A tryptophan on one of the target's helices lay at the heart of the binding site, with lysine and arginine residues to one side and glutamates to the other. The target was an oxo-4-hydroxy-4-carboxy-5-ureidoimidazoline decarboxylase domain-containing protein from Acidobacteriota, possibly represented by just one domain, and the binder was a 120-residue nanobody. All structures and binding effects were computed, and none was tested by experiment.

Target sequence: MYNSHVTKKRIYNKLAWLNELPREEAIYVFTECSGSQAWAEAMADARPFPMLEQLFTRAEEMANDTDFSQIEKRLAAVLER

Starting nanobody: EVQLVESGGGLVQAGGSLRLSCAASGFNFKYAMVDWYRQAPGKQRVVVASIISSGRTDYSNSVKGRFTISRDNAKNTVYLQMNSLKPEDTAVYYCAAEFVDPDLGLPLYWGQGTQVTVSS

This is the structural model for those sequences.
Amino acid sequence: MYNSHVTKKRIYNKLAWLNELPREEAIYVFTECSGSQAWAEAMADARPFPMLEQLFTRAEEMANDTDFSQIEKRLAAVLER
Amino acid sequence: EVQLVESGGGLVQAGGSLRLSCAASGFNFKYAMVDWYRQAPGKQRVVVASIISSGRTDYSNSVKGRFTISRDNAKNTVYLQMNSLKPEDTAVYYCAAEFVDPDLGLPLYWGQGTQVTVSS
């Protein structure tokens, strides 16, 4: 089952949710995006992300010159679920 | 054995009120993000309200000011108070929960829905 209608306001509510998760849970979510626990731990420790721009900029900065476009796609999918 | 069970739907006249409940079990409810969706006949399922662990809420423009989402962590339950109901609110209402689980990862679960019918 999947959702085809996601409002901009709901995406920001999802970002707030990611910011407030316990560290261990946030690492699970971020690991789903990249498959890298090192990247996921860095992202979890960089919270809070006040806006989507900061989230995606930090995700790109912490990538090890790997395929950020795939990380970006997976992270966007988490926000839009 | 994750379960979400909606209740409280029914038939109500326009201008009336209903309160929906979503009882959750089998996961750590405290940190879940919970949404109410609705699906009118022949339409796509759409989110109408969302609530996260801190109590922060969000609403679609079509229900803002009329619907209130709330949560009771002691009862593992999310509510949708629907006031000033309109015939356009007629739909099956679903709750959905997204949460982190050590065995399941980041699952999204749906209830089976409860029918709300608003007559004019």
């Amino acid at each position: 089952m999947y959702n085809s209608h996601v409002t901009k306001k709901r995406i920001y509510n999802k970002l707030a949710w990611l910011n407030e998760l316990p560290r261990e849970e946030a690492i699970y979510v971020f690991t789903e995006c990249s498959g890298s626990q090192a990247w996921a731990e860095a992202m979890a420790d960089a919270r809070p992300f006040p806006m989507l721009e900061q989230l995606f900029t930090r995700a790109e900065e912490m990538a090890n010159d790997t395929d950020f476009s795939q990380i970006e796609k997976r992270l966007a999918a988490v926000l839009e679920r | 054995e994750v379960q979400l069970v909606e209740s409280g739907g029914g038939l109500v006249q326009a201008g009336g009120s209903l309160r929906l409940s979503c009882a959750a079990s089998g996961f750590n409810f405290k940190y879940a993000m919970v949404d109410w969706y609705r699906q009118a006949p022949g339409k796509q399922r759409v989110v109408v309200a969302s609530i996260i662990s801190s109590g922060r809420t969000d609403y679609s423009n079509s229900v803002k000011g009329r619907f209130t989402i709330s949560r009771d962590n002691a009862k593992n339950t999310v509510y949708l108070q629907m006031n000033s109901l309109k015939p356009e609110d007629t739909a099956v209402y679903y709750c959905a929960a997204e949460f982190v689980d050590p065995d399941l990862g980041l699952p999204l679960y749906w209830g089976q829905g409860t029918q709300v019918t608003v007559s004019s």

Residues were numbered sequentially along each chain, without an antibody numbering scheme. All three binding loops met the target at the start. In CDR1, Met33 lay against the central tryptophan, target Trp17, and Asp35 paired with target Arg10. In CDR2, Ser53 and Ser54 hydrogen-bonded to target Glu20. In CDR3, Glu98 paired with target Lys14 and Arg81. Each trial edited the best design so far, and edits were carried forward only where stated.

## Trial 1: Gly105 to Leu

Binder Gly105, a CDR3 residue without a consistent target contact, was changed to Leu. With this edit in place, predicted binding fell. The leucine rested against target Tyr28 and Glu32, and binder Pro102 also settled against Tyr28. These added contacts did not explain the loss; the loop may have depended on glycine's small size or backbone freedom.

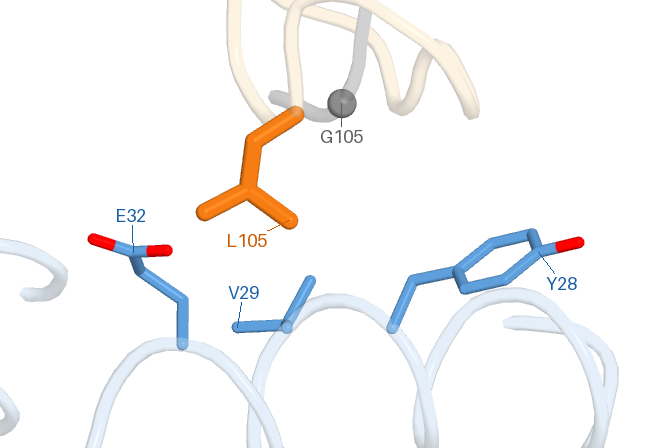
Binder Gly105 to Leu near target Tyr28, Val29 and Glu32, with the old residue gray, the new side chain orange and target residues blue. In every panel, a dashed line is a polar contact in that particular model; some don't hold up in repeat predictions, and the text doesn't count them.

## Trial 2: Tyr31 to Trp and Ser53 to Met

Binder Tyr31, which lay against target Pro22 and made a backbone hydrogen bond to Trp17, became Trp. Binder Ser53, hydrogen-bonded to target Glu20, became Met. The variant's affinity was estimated to be far lower than that of the starting design. The nanobody bound in a different pose, with Trp31 against target residues including Phe56, Phe68 and Glu72, and Met53 against a patch including Ile11, Leu52 and Leu79. Losing the serine hydroxyl may have undermined the original pose, although the edits were not separated.

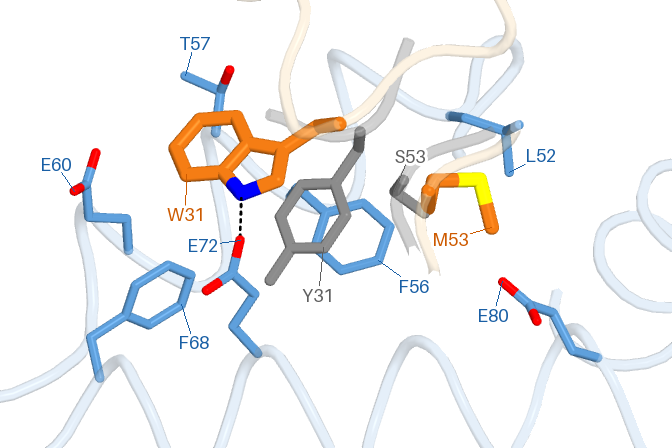
Binder Tyr31 to Trp and Ser53 to Met near target Leu52, Phe56, Phe68 and Glu72, with the old binder superposed on the new pose.

## Trial 3: Pro102 to Tyr and Leu108 to Tyr

Binder Pro102 and Leu108 in CDR3, which only grazed target Tyr28 and Arg81, respectively, both became Tyr. Put simply, the pair made the modeled binder stick less tightly. Tyr102 lay against target Tyr28, and Tyr108 contacted and hydrogen-bonded to target Arg10. The contacts offered no explanation, though removing proline could have loosened the loop.

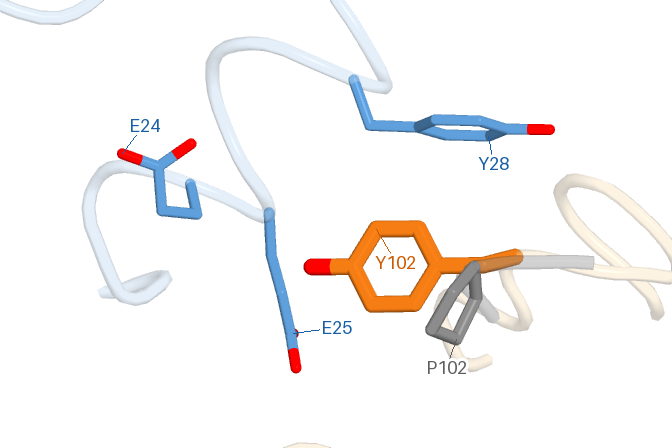
Binder Pro102 to Tyr near target Glu24, Glu25 and Tyr28.

## Trial 4: Ser53 to Arg

Binder Ser53 in CDR2, which held target Glu20 through backbone and side-chain hydrogen bonds, was changed to Arg. The edit appeared highly detrimental to predicted binding, and the variant could not be placed reliably on the target. Although arginine could complement a glutamate's charge, this position probably needed a small hydrogen-bonding side chain, a reading also consistent with the methionine variant.

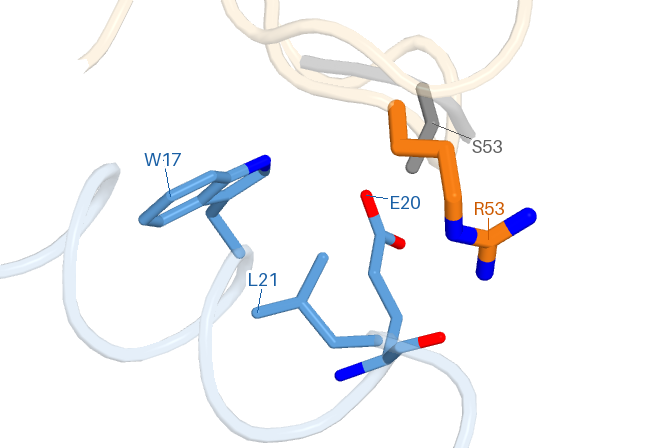
Binder Ser53 to Arg near target Trp17, Glu20 and Leu21, with the variant superposed on the earlier pose.

## Trial 5: Glu98 to Ala

Binder Glu98 in CDR3, which formed salt bridges with target Lys14 and Arg81 and leaned on Trp17, was changed to Ala. With alanine in place, computed binding fell sharply, and no dependable binding orientation emerged. A methyl group could not pair with either positive charge, suggesting that the salt bridges had anchored the complex.

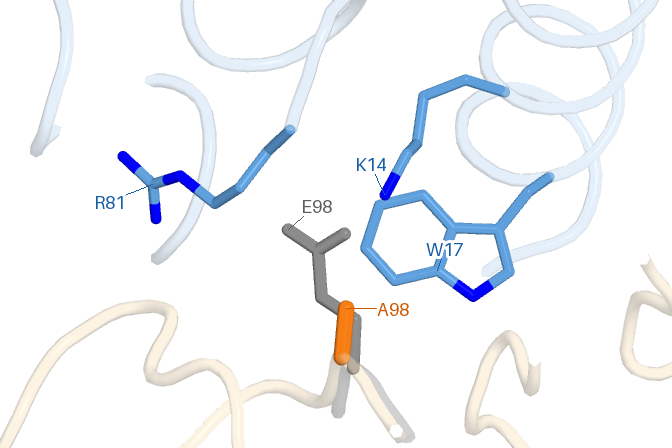
Binder Glu98 to Ala near target Lys14, Trp17 and Arg81.

## Trial 6: Tyr31 to Ser and Met33 to Phe

In CDR1, binder Tyr31, which contacted target Trp17 and Pro22, became Ser, while binder Met33, nestled among target Arg10, Asn13, Lys14 and Trp17, became Phe. The variant's affinity was estimated to be higher than that of the starting design, and both edits were carried forward.

Ser31 kept the backbone hydrogen bond to target Trp17 and added a hydrogen bond to Glu25. Binder Asn28 also bonded to that glutamate, and binder Glu98 gained packing against target Arg81. Phe33 had the same neighbors as methionine. Its rigid ring may have fitted the helix surface better, while serine may have made room for polar contacts, but neither edit could be credited alone.

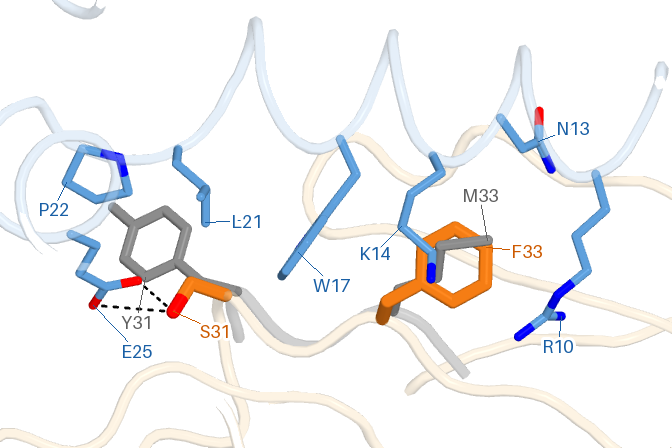
Binder Tyr31 to Ser and Met33 to Phe near target Arg10, Asn13, Lys14, Trp17, Pro22 and Glu25.

## Trial 7: Leu106 to Ala

Binder Leu106 in CDR3, which touched target Trp17, Val29 and Val78 and made a backbone hydrogen bond to Arg81, was changed to Ala. Put simply, the binder was predicted to stick about as before, and the edit was not kept. Alanine only brushed target Val29, Glu32 and Arg81, while binder Ile52 gained contact with target Asn13. The leucine apparently contributed less than its contacts implied, or its loss was offset elsewhere.

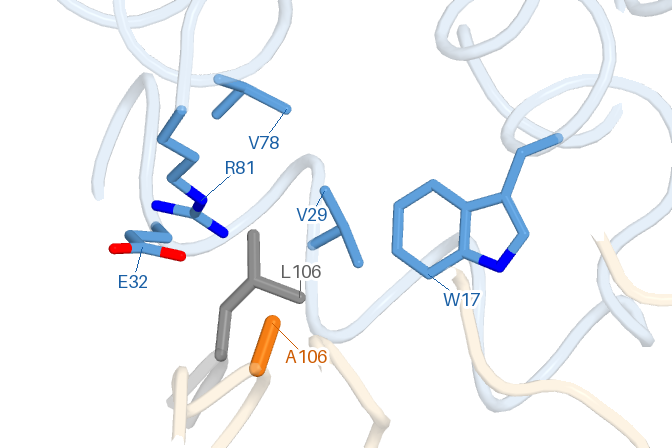
Binder Leu106 to Ala near target Trp17, Val29, Val78 and Arg81.

## Trial 8: Ser50 to Gly and Asp58 to Glu

In CDR2, binder Ser50, in faint contact with target Arg10 and Asn13, became Gly, and binder Asp58, resting on target Lys9, became Glu. The pair appeared detrimental to modeled binding. Glu58 reached both Lys9 and Asn13, whereas Gly50 merely skimmed Asn13. Glycine may have left a gap or weakened the strand, but either edit could have been responsible.

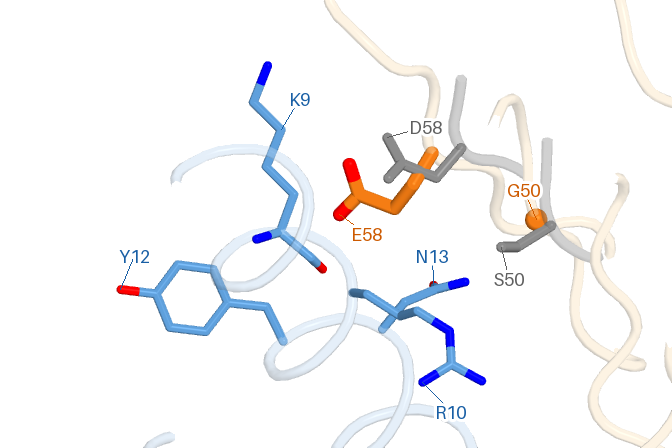
Binder Ser50 to Gly and Asp58 to Glu near target Lys9, Arg10, Tyr12 and Asn13.

## Trial 9: Ala32 to Leu

Binder Ala32 in CDR1, which scarcely reached target Trp17, was changed to Leu. With leucine in place, predicted binding fell. Its contact with Trp17 remained marginal, although binder Val100 and Pro102 gained contacts with target Leu21 and Tyr28, respectively. The cause was unclear; the larger side chain may have crowded the binder's own loops.

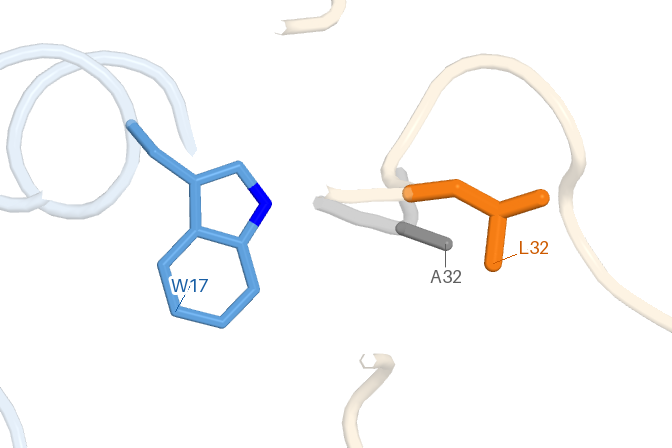
Binder Ala32 to Leu near target Trp17.

## Trial 10: Ser31 to Phe and Pro102 to Val

Binder Ser31, hydrogen-bonded to target Trp17 and Glu25, became Phe, and binder Pro102, at the edge of target Tyr28, became Val. The variant's affinity was estimated to be lower than that of the best design so far. The pose shifted, and Val102 made no lasting contact. Phe31 retained the backbone bond and lay against target Pro22, but neither it nor binder Asn28 bonded to Glu25. Those lost bonds plausibly mattered, though removing proline may also have contributed.

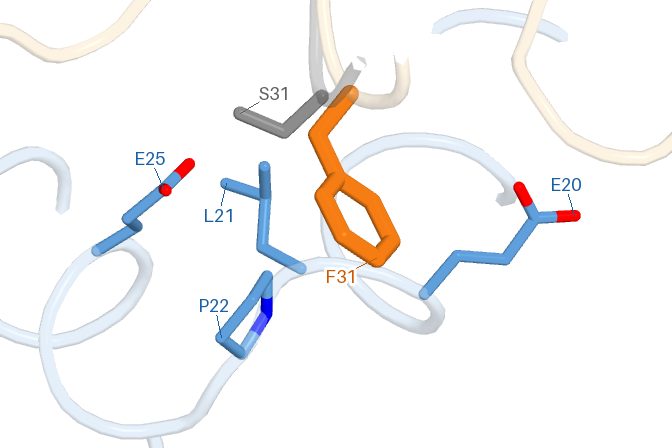
Binder Ser31 to Phe near target Glu20, Leu21, Pro22 and Glu25.

## Trial 11: Leu108 to Glu

Binder Leu108, lightly touching target Arg81, was changed to Glu. Put simply, the edit was expected to make the binder stick less tightly. The glutamate also only grazed Arg81 and formed no salt bridge, while binder Pro102 gained contact with target Tyr28. The new charge may have given up some hydration without finding a partner in return.

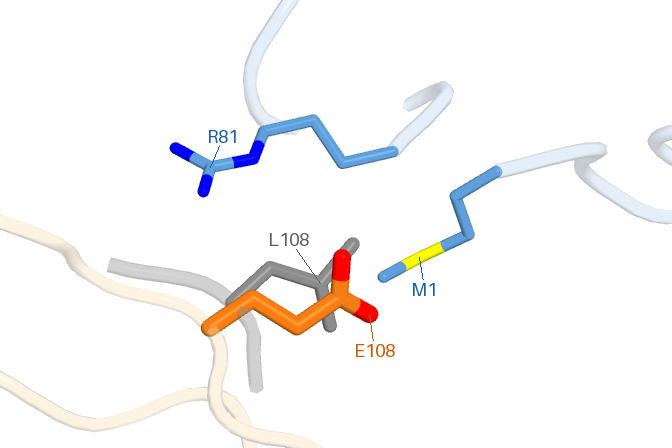
Binder Leu108 to Glu near target Met1 and Arg81.

## Trial 12: Glu98 to Asp and Leu108 to Tyr

Binder Glu98, paired with target Lys14 and Arg81 and packed against Trp17 and Arg81, became Asp. Binder Leu108, on the fringe of target Arg81, became Tyr. Together, the edits appeared detrimental to computed binding. Asp98 kept both salt bridges and the Trp17 contact but lost its packing against Arg81, where Tyr108 now rested. The shorter acid may have fitted less well, but Tyr108, also present in the weaker variant of trial 3, could equally have been the cause.

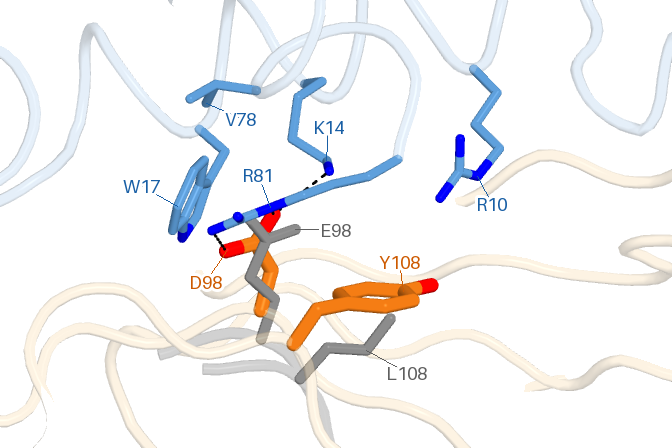
Binder Glu98 to Asp and Leu108 to Tyr near target Lys14, Trp17 and Arg81.

## Trial 13: Phe33 to Trp

Binder Phe33, seated among target Arg10, Asn13, Lys14 and Trp17, was changed to Trp. With tryptophan in place, predicted binding stayed roughly level, and Phe33 was retained. The larger ring touched the same residues. Binder Pro102 gained contact with target Tyr28, while binder Arg56 lost its hydrogen bond to target Asn13. The surface seemed to accept extra aromatic bulk without rewarding it.

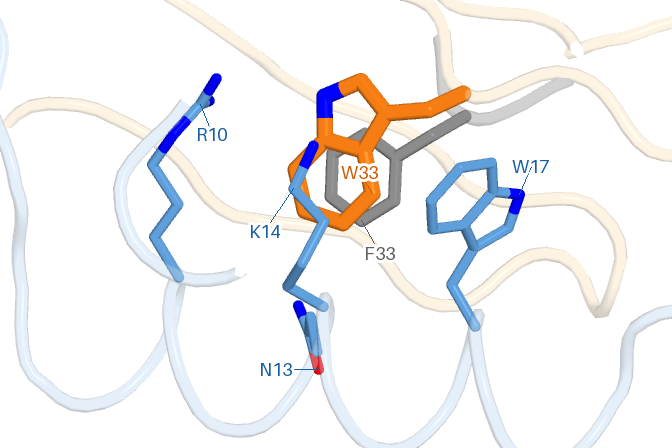
Binder Phe33 to Trp near target Arg10, Asn13, Lys14 and Trp17.

## Trial 14: Phe33 to Asp

Binder Phe33, covering that same stretch of target helix, was next changed to Asp. The variant's affinity was estimated to be far lower than that of the best design so far, and its position on the target was uncertain. Despite their positive charges, target Arg10 and Lys14 probably presented their hydrocarbon stems here, forming with Trp17 a surface suited to Met, Phe or Trp but not to a short acid.

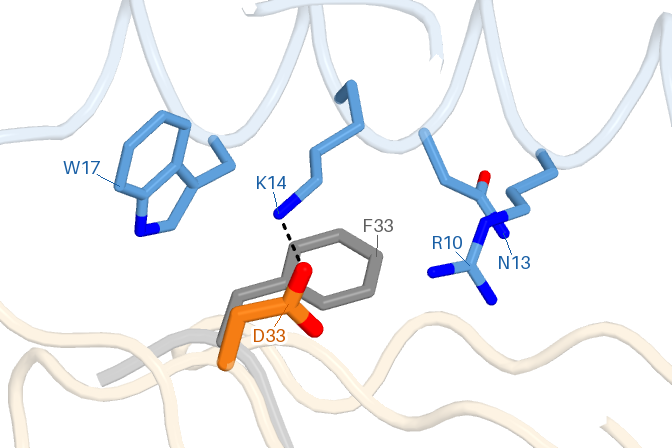
Binder Phe33 to Asp near target Arg10, Asn13, Lys14 and Trp17.

## Trial 15: Asp58 to Tyr

Binder Asp58 in CDR2, which lay against target Lys9 without forming a salt bridge, was changed to Tyr. Put simply, the edit made the modeled binder stick more tightly, and it was carried forward. Tyr58 spread across target Lys9, Arg10 and Asn13. Because this edit was made alone, the gain could be assigned to it. A broad ring likely covered these side chains better than either acid tried here.

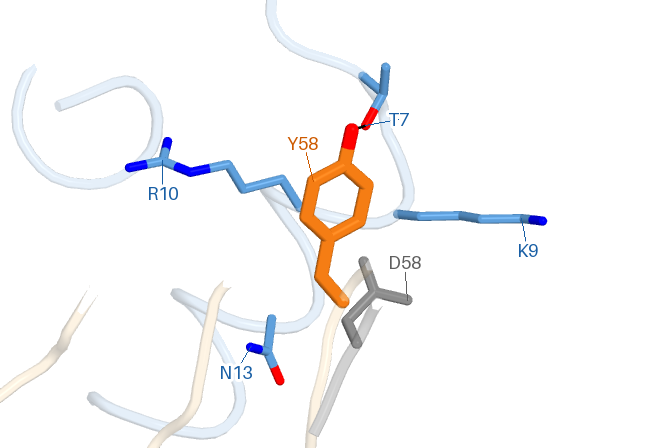
Binder Asp58 to Tyr near target Thr7, Lys9, Arg10 and Asn13.

## Trial 16: Gly105 to Leu

Binder Gly105, now in glancing contact with target Tyr28 and Glu32, was changed to Leu in the design carrying Ser31, Phe33 and Tyr58. The edit appeared severely detrimental to predicted binding, and no reliable complex was obtained. Together with trial 1, this suggested that CDR3 needed glycine's compactness or flexibility, although the larger penalty here was unexplained.

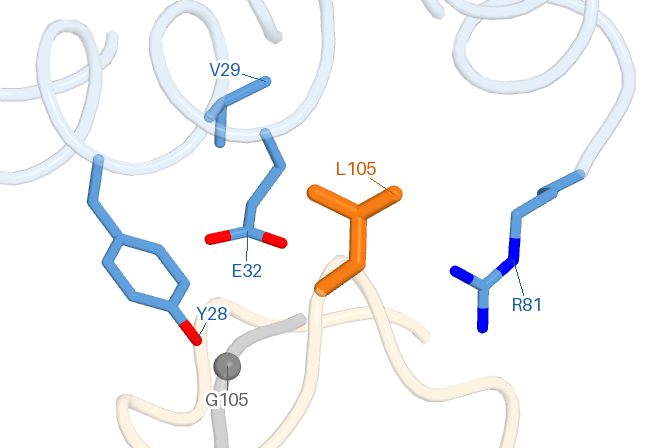
Binder Gly105 to Leu near target Tyr28, Val29, Glu32 and Arg81.

## Trial 17: Asp101 to Glu

Binder Asp101 in CDR3, which just brushed target Tyr28, was changed to Glu. With the longer acid in place, computed binding fell. Glu101 had no persistent target contact, and packing against target Trp17 passed from binder Glu98 to Leu106. Since the charge was unchanged, aspartate may have served mainly to shape the loop.

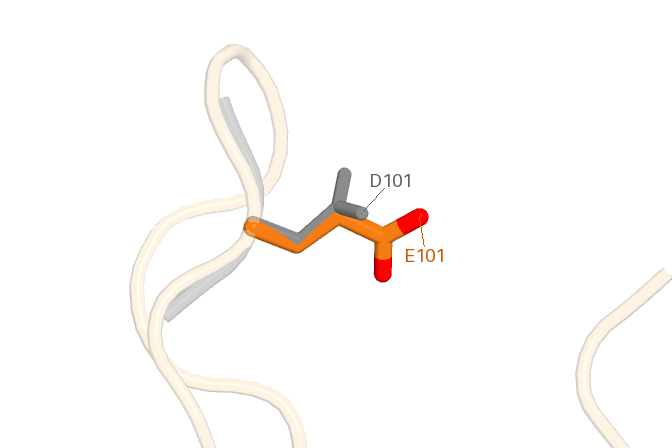
Binder Asp101 to Glu, with no target residue close enough to be drawn.

## Trial 18: Asp35 to Gly and Asp101 to Met

Binder Asp35, salt-bridged to target Arg10, became Gly, and binder Asp101, marginally touching target Tyr28, became Met. The variant's affinity was estimated to be lower than that of the best design so far. Gly35 lost the salt bridge, and Met101 only skimmed Tyr28. Target Arg10 also lost its contacts with binder Phe33 and Ser50. That serine replaced binder Arg56 in bonding to target Asn13, and binder Leu106 gained packing against target Trp17 and Arg81. Disruption around Arg10 was a likely cause, but the effect of Met101 was not isolated.

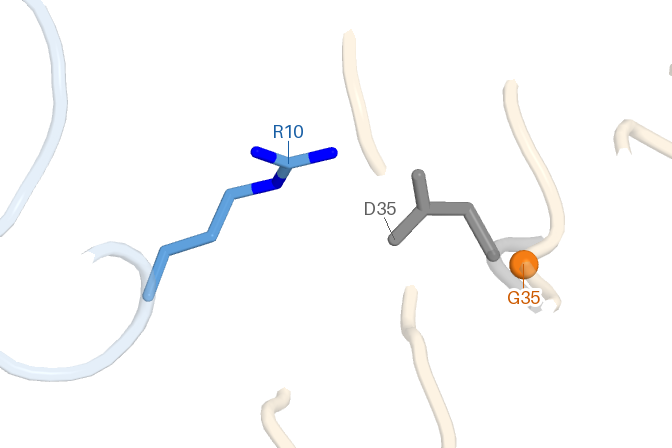
Binder Asp35 to Gly near target Arg10.

## The resulting design and the target's preferences

The best design overall came from trial 15 and carried Tyr31 to Ser, Met33 to Phe and Asp58 to Tyr. It was predicted to bind far better than the starting nanobody, and its interface was modeled with confidence.

Final sequence: EVQLVESGGGLVQAGGSLRLSCAASGFNFKSAFVDWYRQAPGKQRVVVASIISSGRTYYSNSVKGRFTISRDNAKNTVYLQMNSLKPEDTAVYYCAAEFVDPDLGLPLYWGQGTQVTVSS

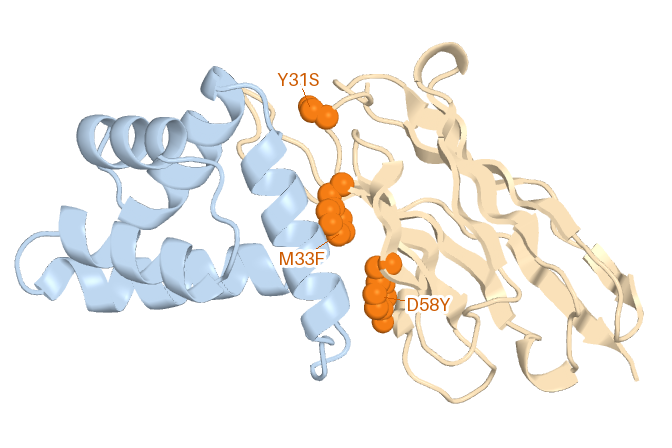
The whole final complex, with the target pale blue, the binder pale orange and side chains differing from the start shown as orange spheres.

The predictions favored aromatic cover over the target helix from Lys9 to Trp17, supplied by Phe or Trp at binder position 33 and Tyr at 58. Acids suited the positions where they formed salt bridges: Glu98 with target Lys14 and Arg81 and, less certainly, Asp35 with target Arg10. The target's glutamates were best met by small polar groups, with binder Ser53 and Ser54 at Glu20, and Ser31 and Asn28 at Glu25, although Ser54 and Asn28 were never varied.

The predictions disfavored an acid at binder position 33, loss of the acid at 98, long side chains at 53, and leucine at 32 or 105. Leu106 tolerated shortening, but every variant that altered Asp101, Pro102 or Leu108 fared worse, even when it gained contacts. Overall, the models favored fitting rings to the central helix, preserving the polar anchors and adding no bulk at the edge of CDR3.